Client: The target is a BP74 N-terminal domain-containing protein from Burkholderiales.

Target sequence: MRHTPYMHALALALAVSAIGGCGGDDSAQSDGVTFAFRMRGQDASEEFRIRTDDAVFIEKARAQLRLPQDRRFLFPAGPIAAGNGGVNLAWGWHYSDADLAEMSIELCDGRPSMVQADLVYWLGTVKRFCPWGAYVHAEVA

Starting minibinder: QPSPESDPVQIAIEYLREFRGRVLQGENLDETFEEIKELLKEDLDPEFFEHYLRMLEKMYNRFKA

Consultant: All structures and outcomes here are computed predictions about the interface, not measurements.

Client: In the binder, Arg17 forms a salt bridge with target Asp109 and touches target Trp132, Met59 touches target Ile105 and Trp132, and Arg54 has no steady partner. Does R17H+R54L+M59Y lose affinity?

Consultant: Yes, predicted affinity falls, so the starting design remains the baseline, the best so far. No reliable binding arrangement emerges. Losing the salt bridge or crowding Met59's site could be responsible.

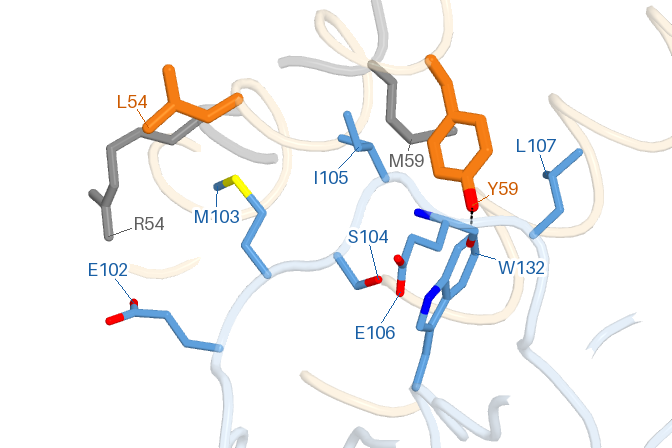
M59Y and R54L with target Met103, Ile105 and Trp132; old side chains are gray, new ones orange and target residues blue. Dashes in these pictures mark polar contacts in a single prediction; the text follows the consensus of the predictions, so the two can differ.

Client: Binder Met55 rests on target Met103, while Ser6 makes no lasting contact. Does S6E+M55V bind more tightly or more loosely?

Consultant: More tightly in the model, and it becomes the baseline. Val55 still meets target Met103, and Glu6 has no steady partner. The compact valine may fit better, but the contacts don't explain the gain.

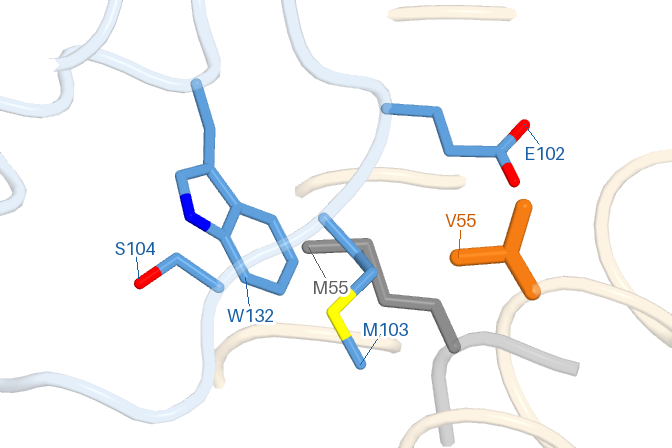
M55V with target Glu102, Met103 and Trp132.

Client: Binder Tyr52 lies against target Phe73. What does Y52F do to binding?

Consultant: Predicted binding holds steady, and the baseline stays. Phe52 keeps the same contact, suggesting that the hydroxyl adds little.

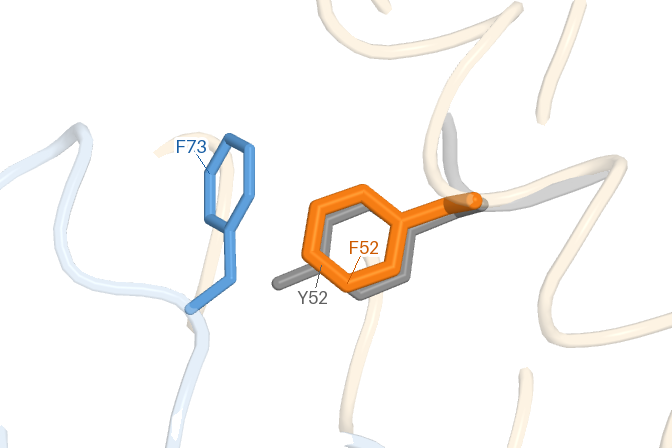
Y52F with target Phe73.

Client: Binder Asp7 pairs with target Arg40, and His51 touches target Phe73. Does D7Y+H51F weaken or strengthen the grip?

Consultant: Neither, by prediction, so it isn't kept. Tyr7 loses the salt bridge, and Phe51 stays on target Phe73. New contacts from binder Gln10 to target Arg40 and binder Lys58 to target Glu102 may compensate.

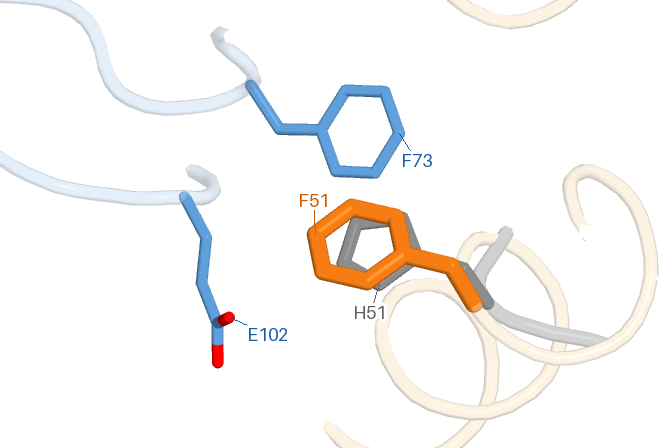
H51F with target Phe73 and Glu102.

Client: Binder Arg20 touches target Ile105 and bridges to target Asp109. Briefly, R20A and binding?

Consultant: No notable predicted effect, and the baseline stands. Ala20 only grazes target Ser104, but binder Arg17 gains packing against target Asp109, perhaps offsetting the loss.

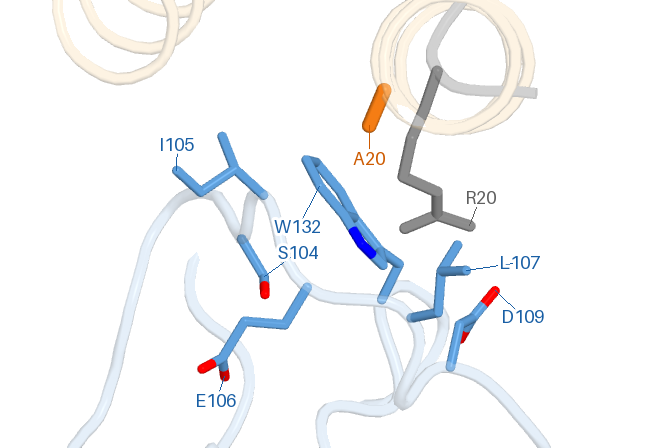
R20A with target Ser104, Ile105 and Asp109.

Client: Binder Asp7 pairs with target Arg40, and Met59 sits among target Met103, Ile105 and Trp132. Does D7A+M59Q lose affinity?

Consultant: Yes, computed affinity drops, and the model cannot place the binder confidently. Polar glutamine probably suits that hydrophobic patch poorly, though its effect isn't isolated.

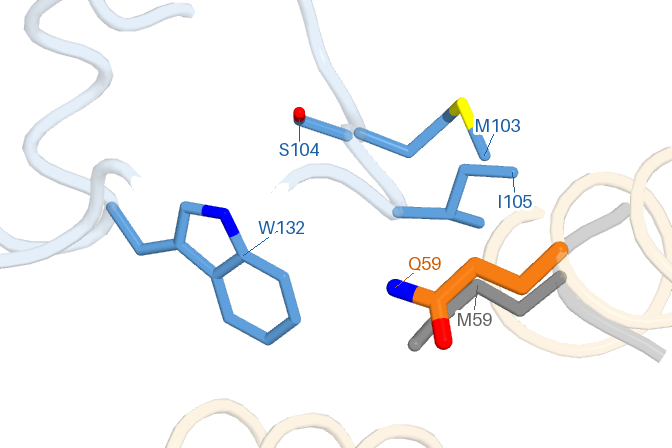
M59Q with target Met103, Ile105 and Trp132.

Client: Binder Ile13 touches target Trp132, Arg20 reaches target Ile105 and Asp109, and Leu24 meets target Leu107. Is I13M+R20Y+L24Q tighter or looser than the baseline?

Consultant: Far looser in the prediction, with no dependable pose. Since alanine is tolerated at position 20, tyrosine's bulk or the other substitutions seem likelier causes than losing arginine.

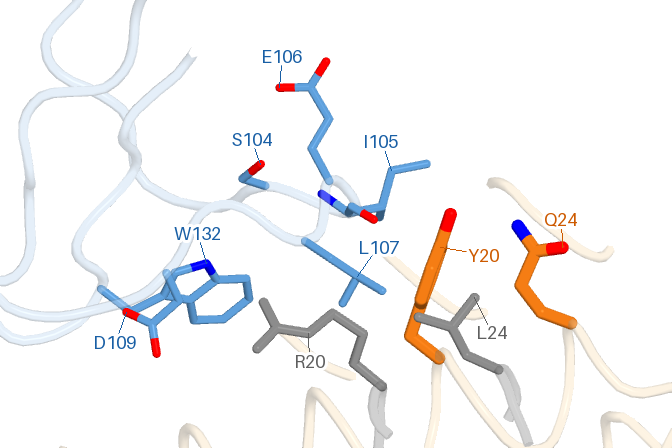
R20Y and L24Q with target Ile105, Leu107 and Asp109.

Client: Binder Arg17 pairs with target Asp109, and Tyr52 leans on target Phe73. What does R17Y+Y52R do?

Consultant: It greatly weakens predicted binding and leaves the placement uncertain. Removing a salt bridge while putting a charge into an aromatic contact may damage both sites.

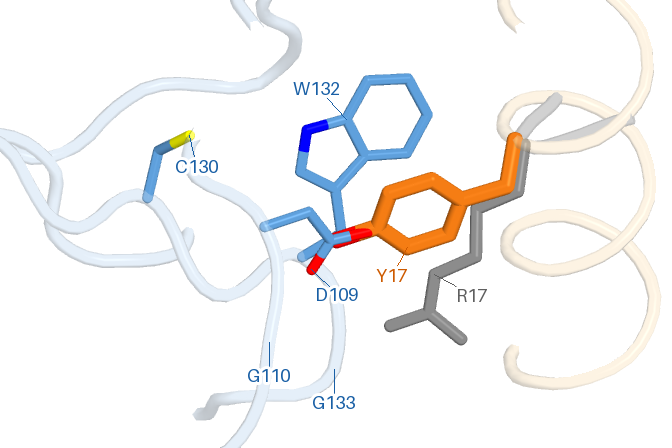
R17Y with target Asp109 and Trp132, the variant laid onto the earlier design's pose.

Client: Binder Leu24 touches target Leu107, Lys58 pairs with target Glu102, and Phe63 rests on target Ile105. Does L24V+K58M+F63N weaken or strengthen the grip?

Consultant: It weakens the modelled grip, and no trustworthy complex results. Giving up both a charge pair and a large hydrophobic side chain is a plausible reason.

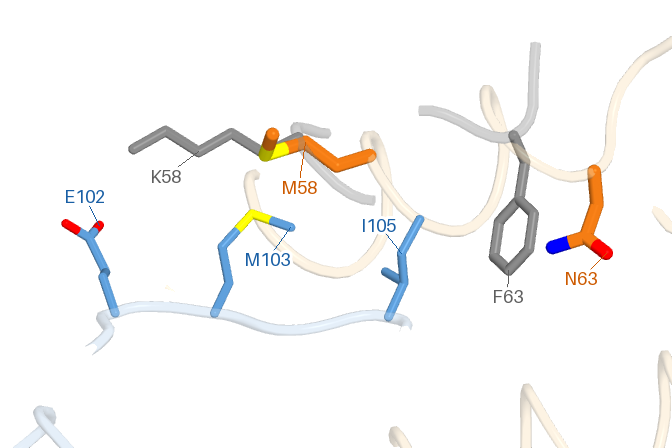
K58M and F63N with target Glu102, Met103 and Ile105.

Client: Binder Glu47 forms a salt bridge with target Arg71. Does E47Q lose affinity?

Consultant: Yes, predicted affinity falls. Gln47 keeps a hydrogen bond to target Arg71, and the two side chains are similar in size, so the negative charge appears to matter.

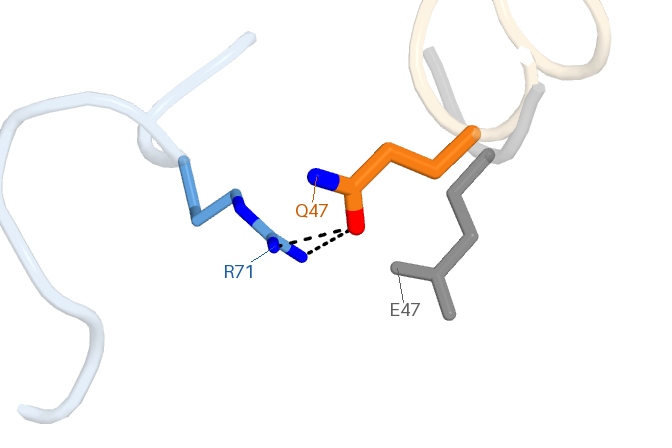
E47Q with target Arg71.

Client: Binder Ile13, Met59 and Arg62 together cover target Met103, Ile105 and Trp132. Does I13V+M59Q+R62N bind more tightly or more loosely?

Consultant: More loosely, as computed, without a reliable pose. Smaller or more polar replacements probably cover this patch less well. Both variants containing M59Q fare worse, but neither tests it alone.

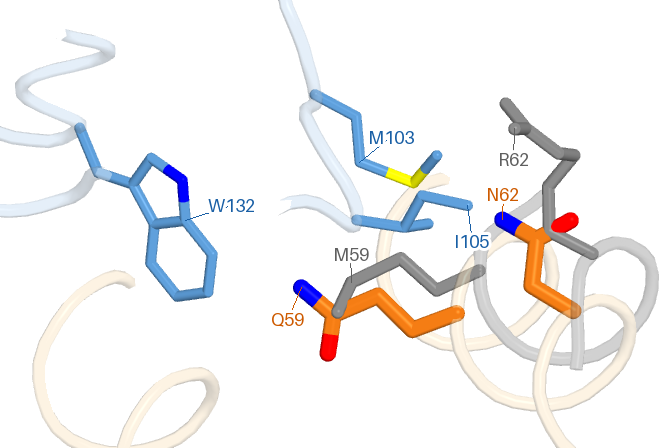
M59Q and R62N with target Met103, Ile105 and Trp132.

Client: Binder Phe48 lies against target Arg71 and Phe73. What does F48M do?

Consultant: It strengthens predicted binding and joins the baseline. Met48 keeps both contacts, perhaps fitting better because it is flexible. Binder Asp45 replaces Glu47 in the salt bridge to target Arg71, and binder Gln10 reaches target Arg40.

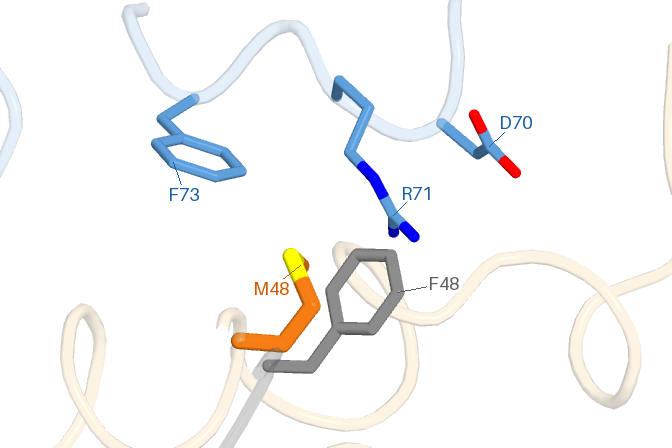
F48M with target Asp70, Arg71 and Phe73.

Client: Binder Val9 touches target Arg40 and Phe73, and Met48 touches target Arg71 and Phe73. Does V9E+M48D weaken or strengthen the grip?

Consultant: It weakens the predicted grip, and the binder sits differently. Glu9 now meets target Ile105, while Asp48 has no steady partner. The ring of target Phe73 probably makes a poor neighbour for carboxylates.

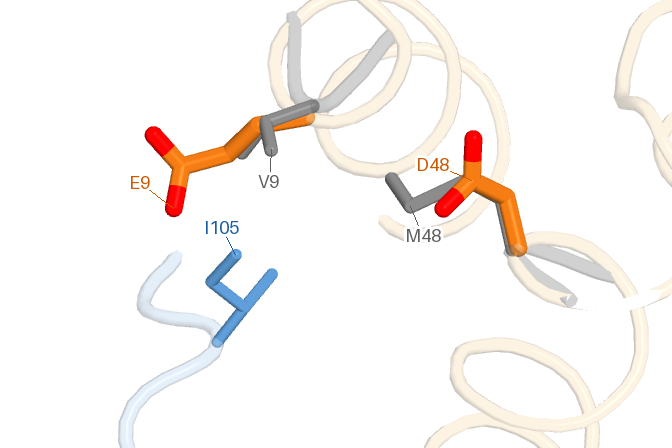
V9E and M48D with target Ile105, the old binder laid onto the new pose.

Client: Binder Asp7 pairs with target Arg40, His51 touches target Phe73, and Arg62 rests on target Ile105. Does D7W+H51I+R62V lose affinity?

Consultant: Yes, the predicted loss is large, with no clear placement. Tryptophan's bulk or the shorter reach of the branched residues might contribute, but the cause is unresolved.

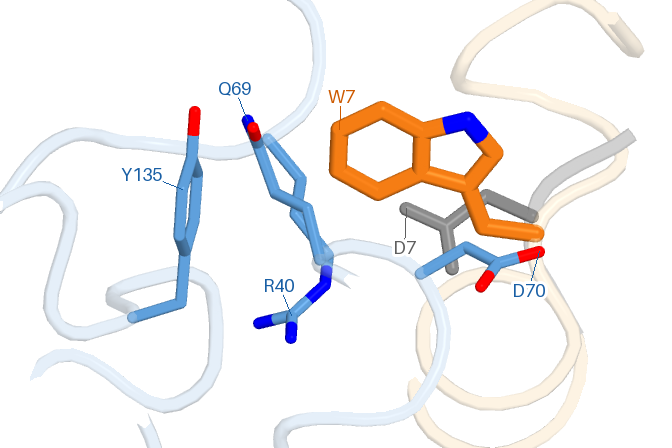
D7W with target Arg40, Gln69 and Asp70.

Client: Binder Asp7 pairs with target Arg40, Pro8 touches target Asp70, and Leu24 grazes target Leu107. Briefly, D7R+P8R+L24K and binding?

Consultant: Predicted binding improves greatly, making this the baseline. None of the new residues holds a steady contact, so the benefit may be indirect. Binder Glu6 takes over the salt bridge to target Arg40, Glu5 meets target Asp70, and Val9 leaves target Phe73.

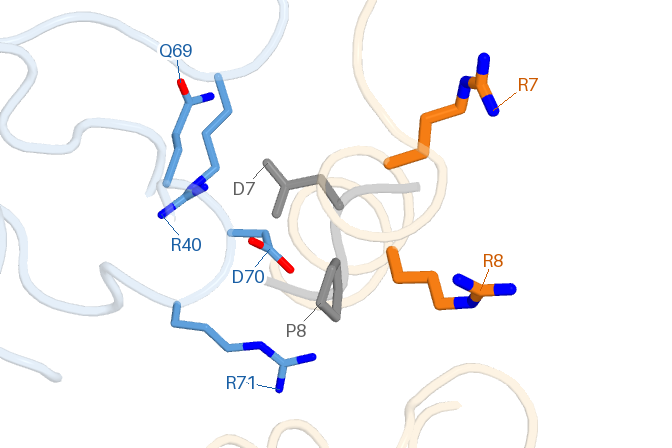
D7R and P8R with target Arg40, Asp70 and Arg71.

Client: Binder Glu47 again pairs with target Arg71, and Arg62 touches target Ile105. Does E47D+R62K lose affinity?

Consultant: Yes, modelled affinity declines. Asp47 only brushes target Arg71, while Lys62 touches target Met103 and Ile105. Binder Arg17 leaves target Trp132, and binder Arg20 and Lys24 rearrange their contacts. Aspartate's shorter reach may contribute.

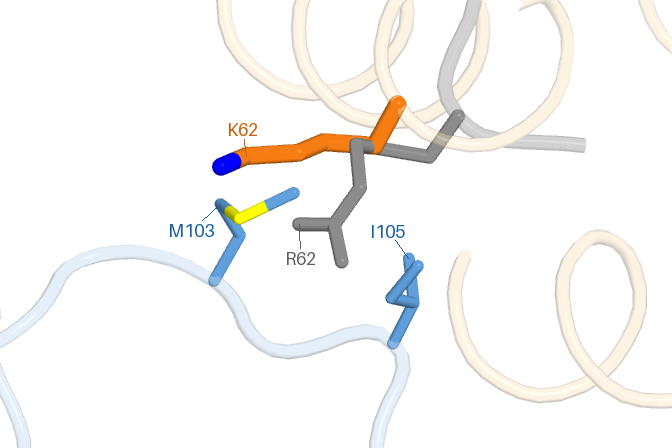
R62K with target Met103 and Ile105.

Client: Binder Asn28 sits in a loop without steady target contact, and Arg62 touches target Ile105. Is N28D+R62K tighter or looser?

Consultant: Looser, by prediction. Asp28 stays unpartnered, and Lys62 again adds target Met103, while binder Arg20 shifts its backbone hydrogen bond from target Ile105 to Ser104. Two losses sharing R62K suggest, without proving, that arginine fits better.

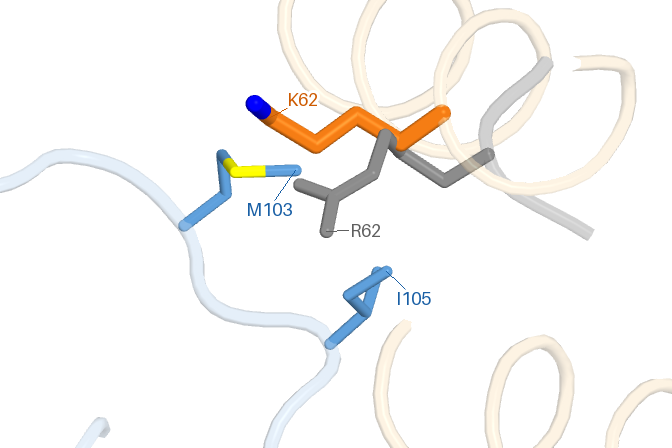
R62K with target Met103 and Ile105.

Client: Binder Arg7 has no steady partner, Val9 touches target Arg40 and Asp70, and Glu47 pairs with target Arg71. What does R7E+V9T+E47D do?

Consultant: It sharply weakens computed binding. Glu7 is unpartnered, Asp47 keeps the salt bridge, and Thr9 touches target Arg40 and Phe73 while hydrogen-bonding to target Asp70's backbone. These contacts don't explain the drop, though the charge reversal might matter at longer range.

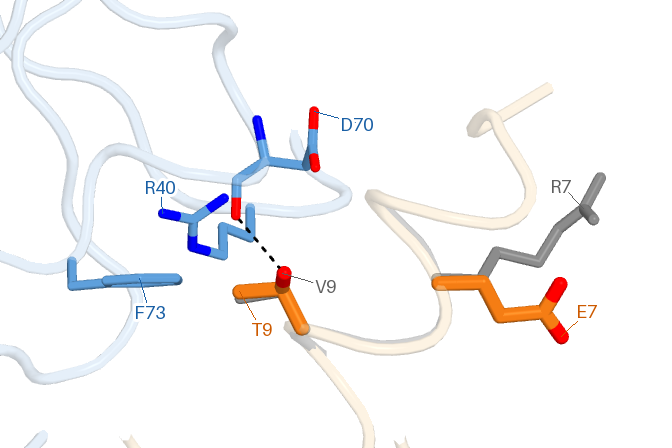
V9T and R7E with target Arg40, Asp70 and Phe73.

Client: Binder Val9 touches target Arg40 and Asp70, Gln10 meets target Arg40, and Tyr52 rests on target Phe73. Does V9T+Q10I+Y52H weaken or strengthen the grip?

Consultant: It strengthens the predicted grip and is kept. Ile10 and His52 retain their partners, while Thr9 touches target Arg40 and Phe73 and hydrogen-bonds to target Asp70's backbone. That bond may help, but it also appears in the preceding, much weaker variant. Likewise, binder Arg20 gains a salt bridge to target Asp109 and binder Lys24 a hydrogen bond to target Ile105's backbone, as they do in weaker variants. No single substitution earns the credit.

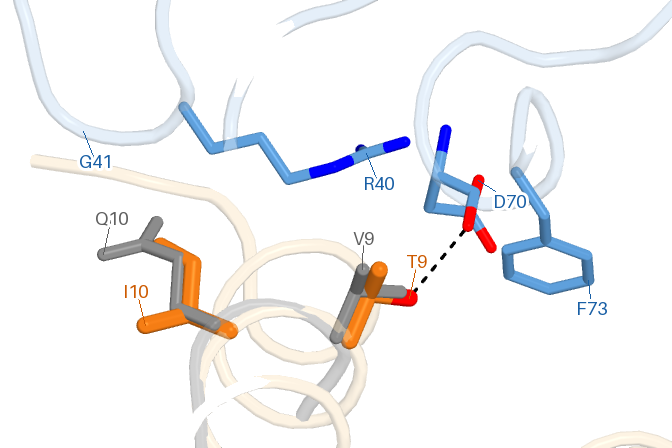
V9T and Q10I with target Arg40, Asp70 and Phe73.

Client: Which design is best overall?

Consultant: The one carrying S6E+D7R+P8R+V9T+Q10I+L24K+F48M+Y52H+M55V. It is predicted to bind far better than the start, with a confidently modelled interface.

Final sequence: QPSPEERRTIIAIEYLREFRGRVKQGENLDETFEEIKELLKEDLDPEMFEHHLRVLEKMYNRFKA

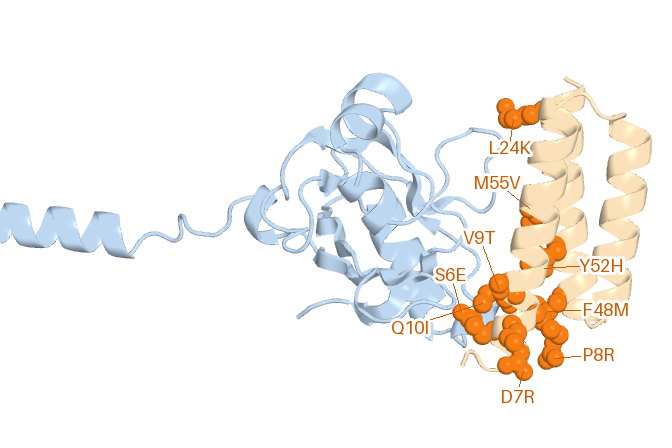
The final complex, with the target pale blue, the binder pale orange and side chains that differ from the start as orange spheres.

Client: What does this target want from a binder?

Consultant: The predictions favor covering two hydrophobic patches with the binder's first and third helices. Target Met103, Ile105 and Trp132 take nonpolar side chains at binder positions 13, 16, 55, 59 and 63, along with the long chain of binder Arg62. Target Phe73 takes methionine at binder position 48 in preference to phenylalanine, with rings at 51 and 52 and a small, uncharged residue at 9.

Around those patches, they favor complementary charges: binder Glu6 and Glu47 opposite target Arg40 and Arg71, and binder Arg17 and Lys58 opposite target Asp109 and Glu102. Binder Arg20 looks dispensable, while basic residues at 7, 8 and 24 are favored as a group.

The predictions argue against neutralizing binder Glu47. Less certainly, because the substitutions come in combinations, they disfavor shortening it, adding charges beside target Phe73, placing polar residues at binder positions 59 or 63, and replacing binder Arg17 or Arg62.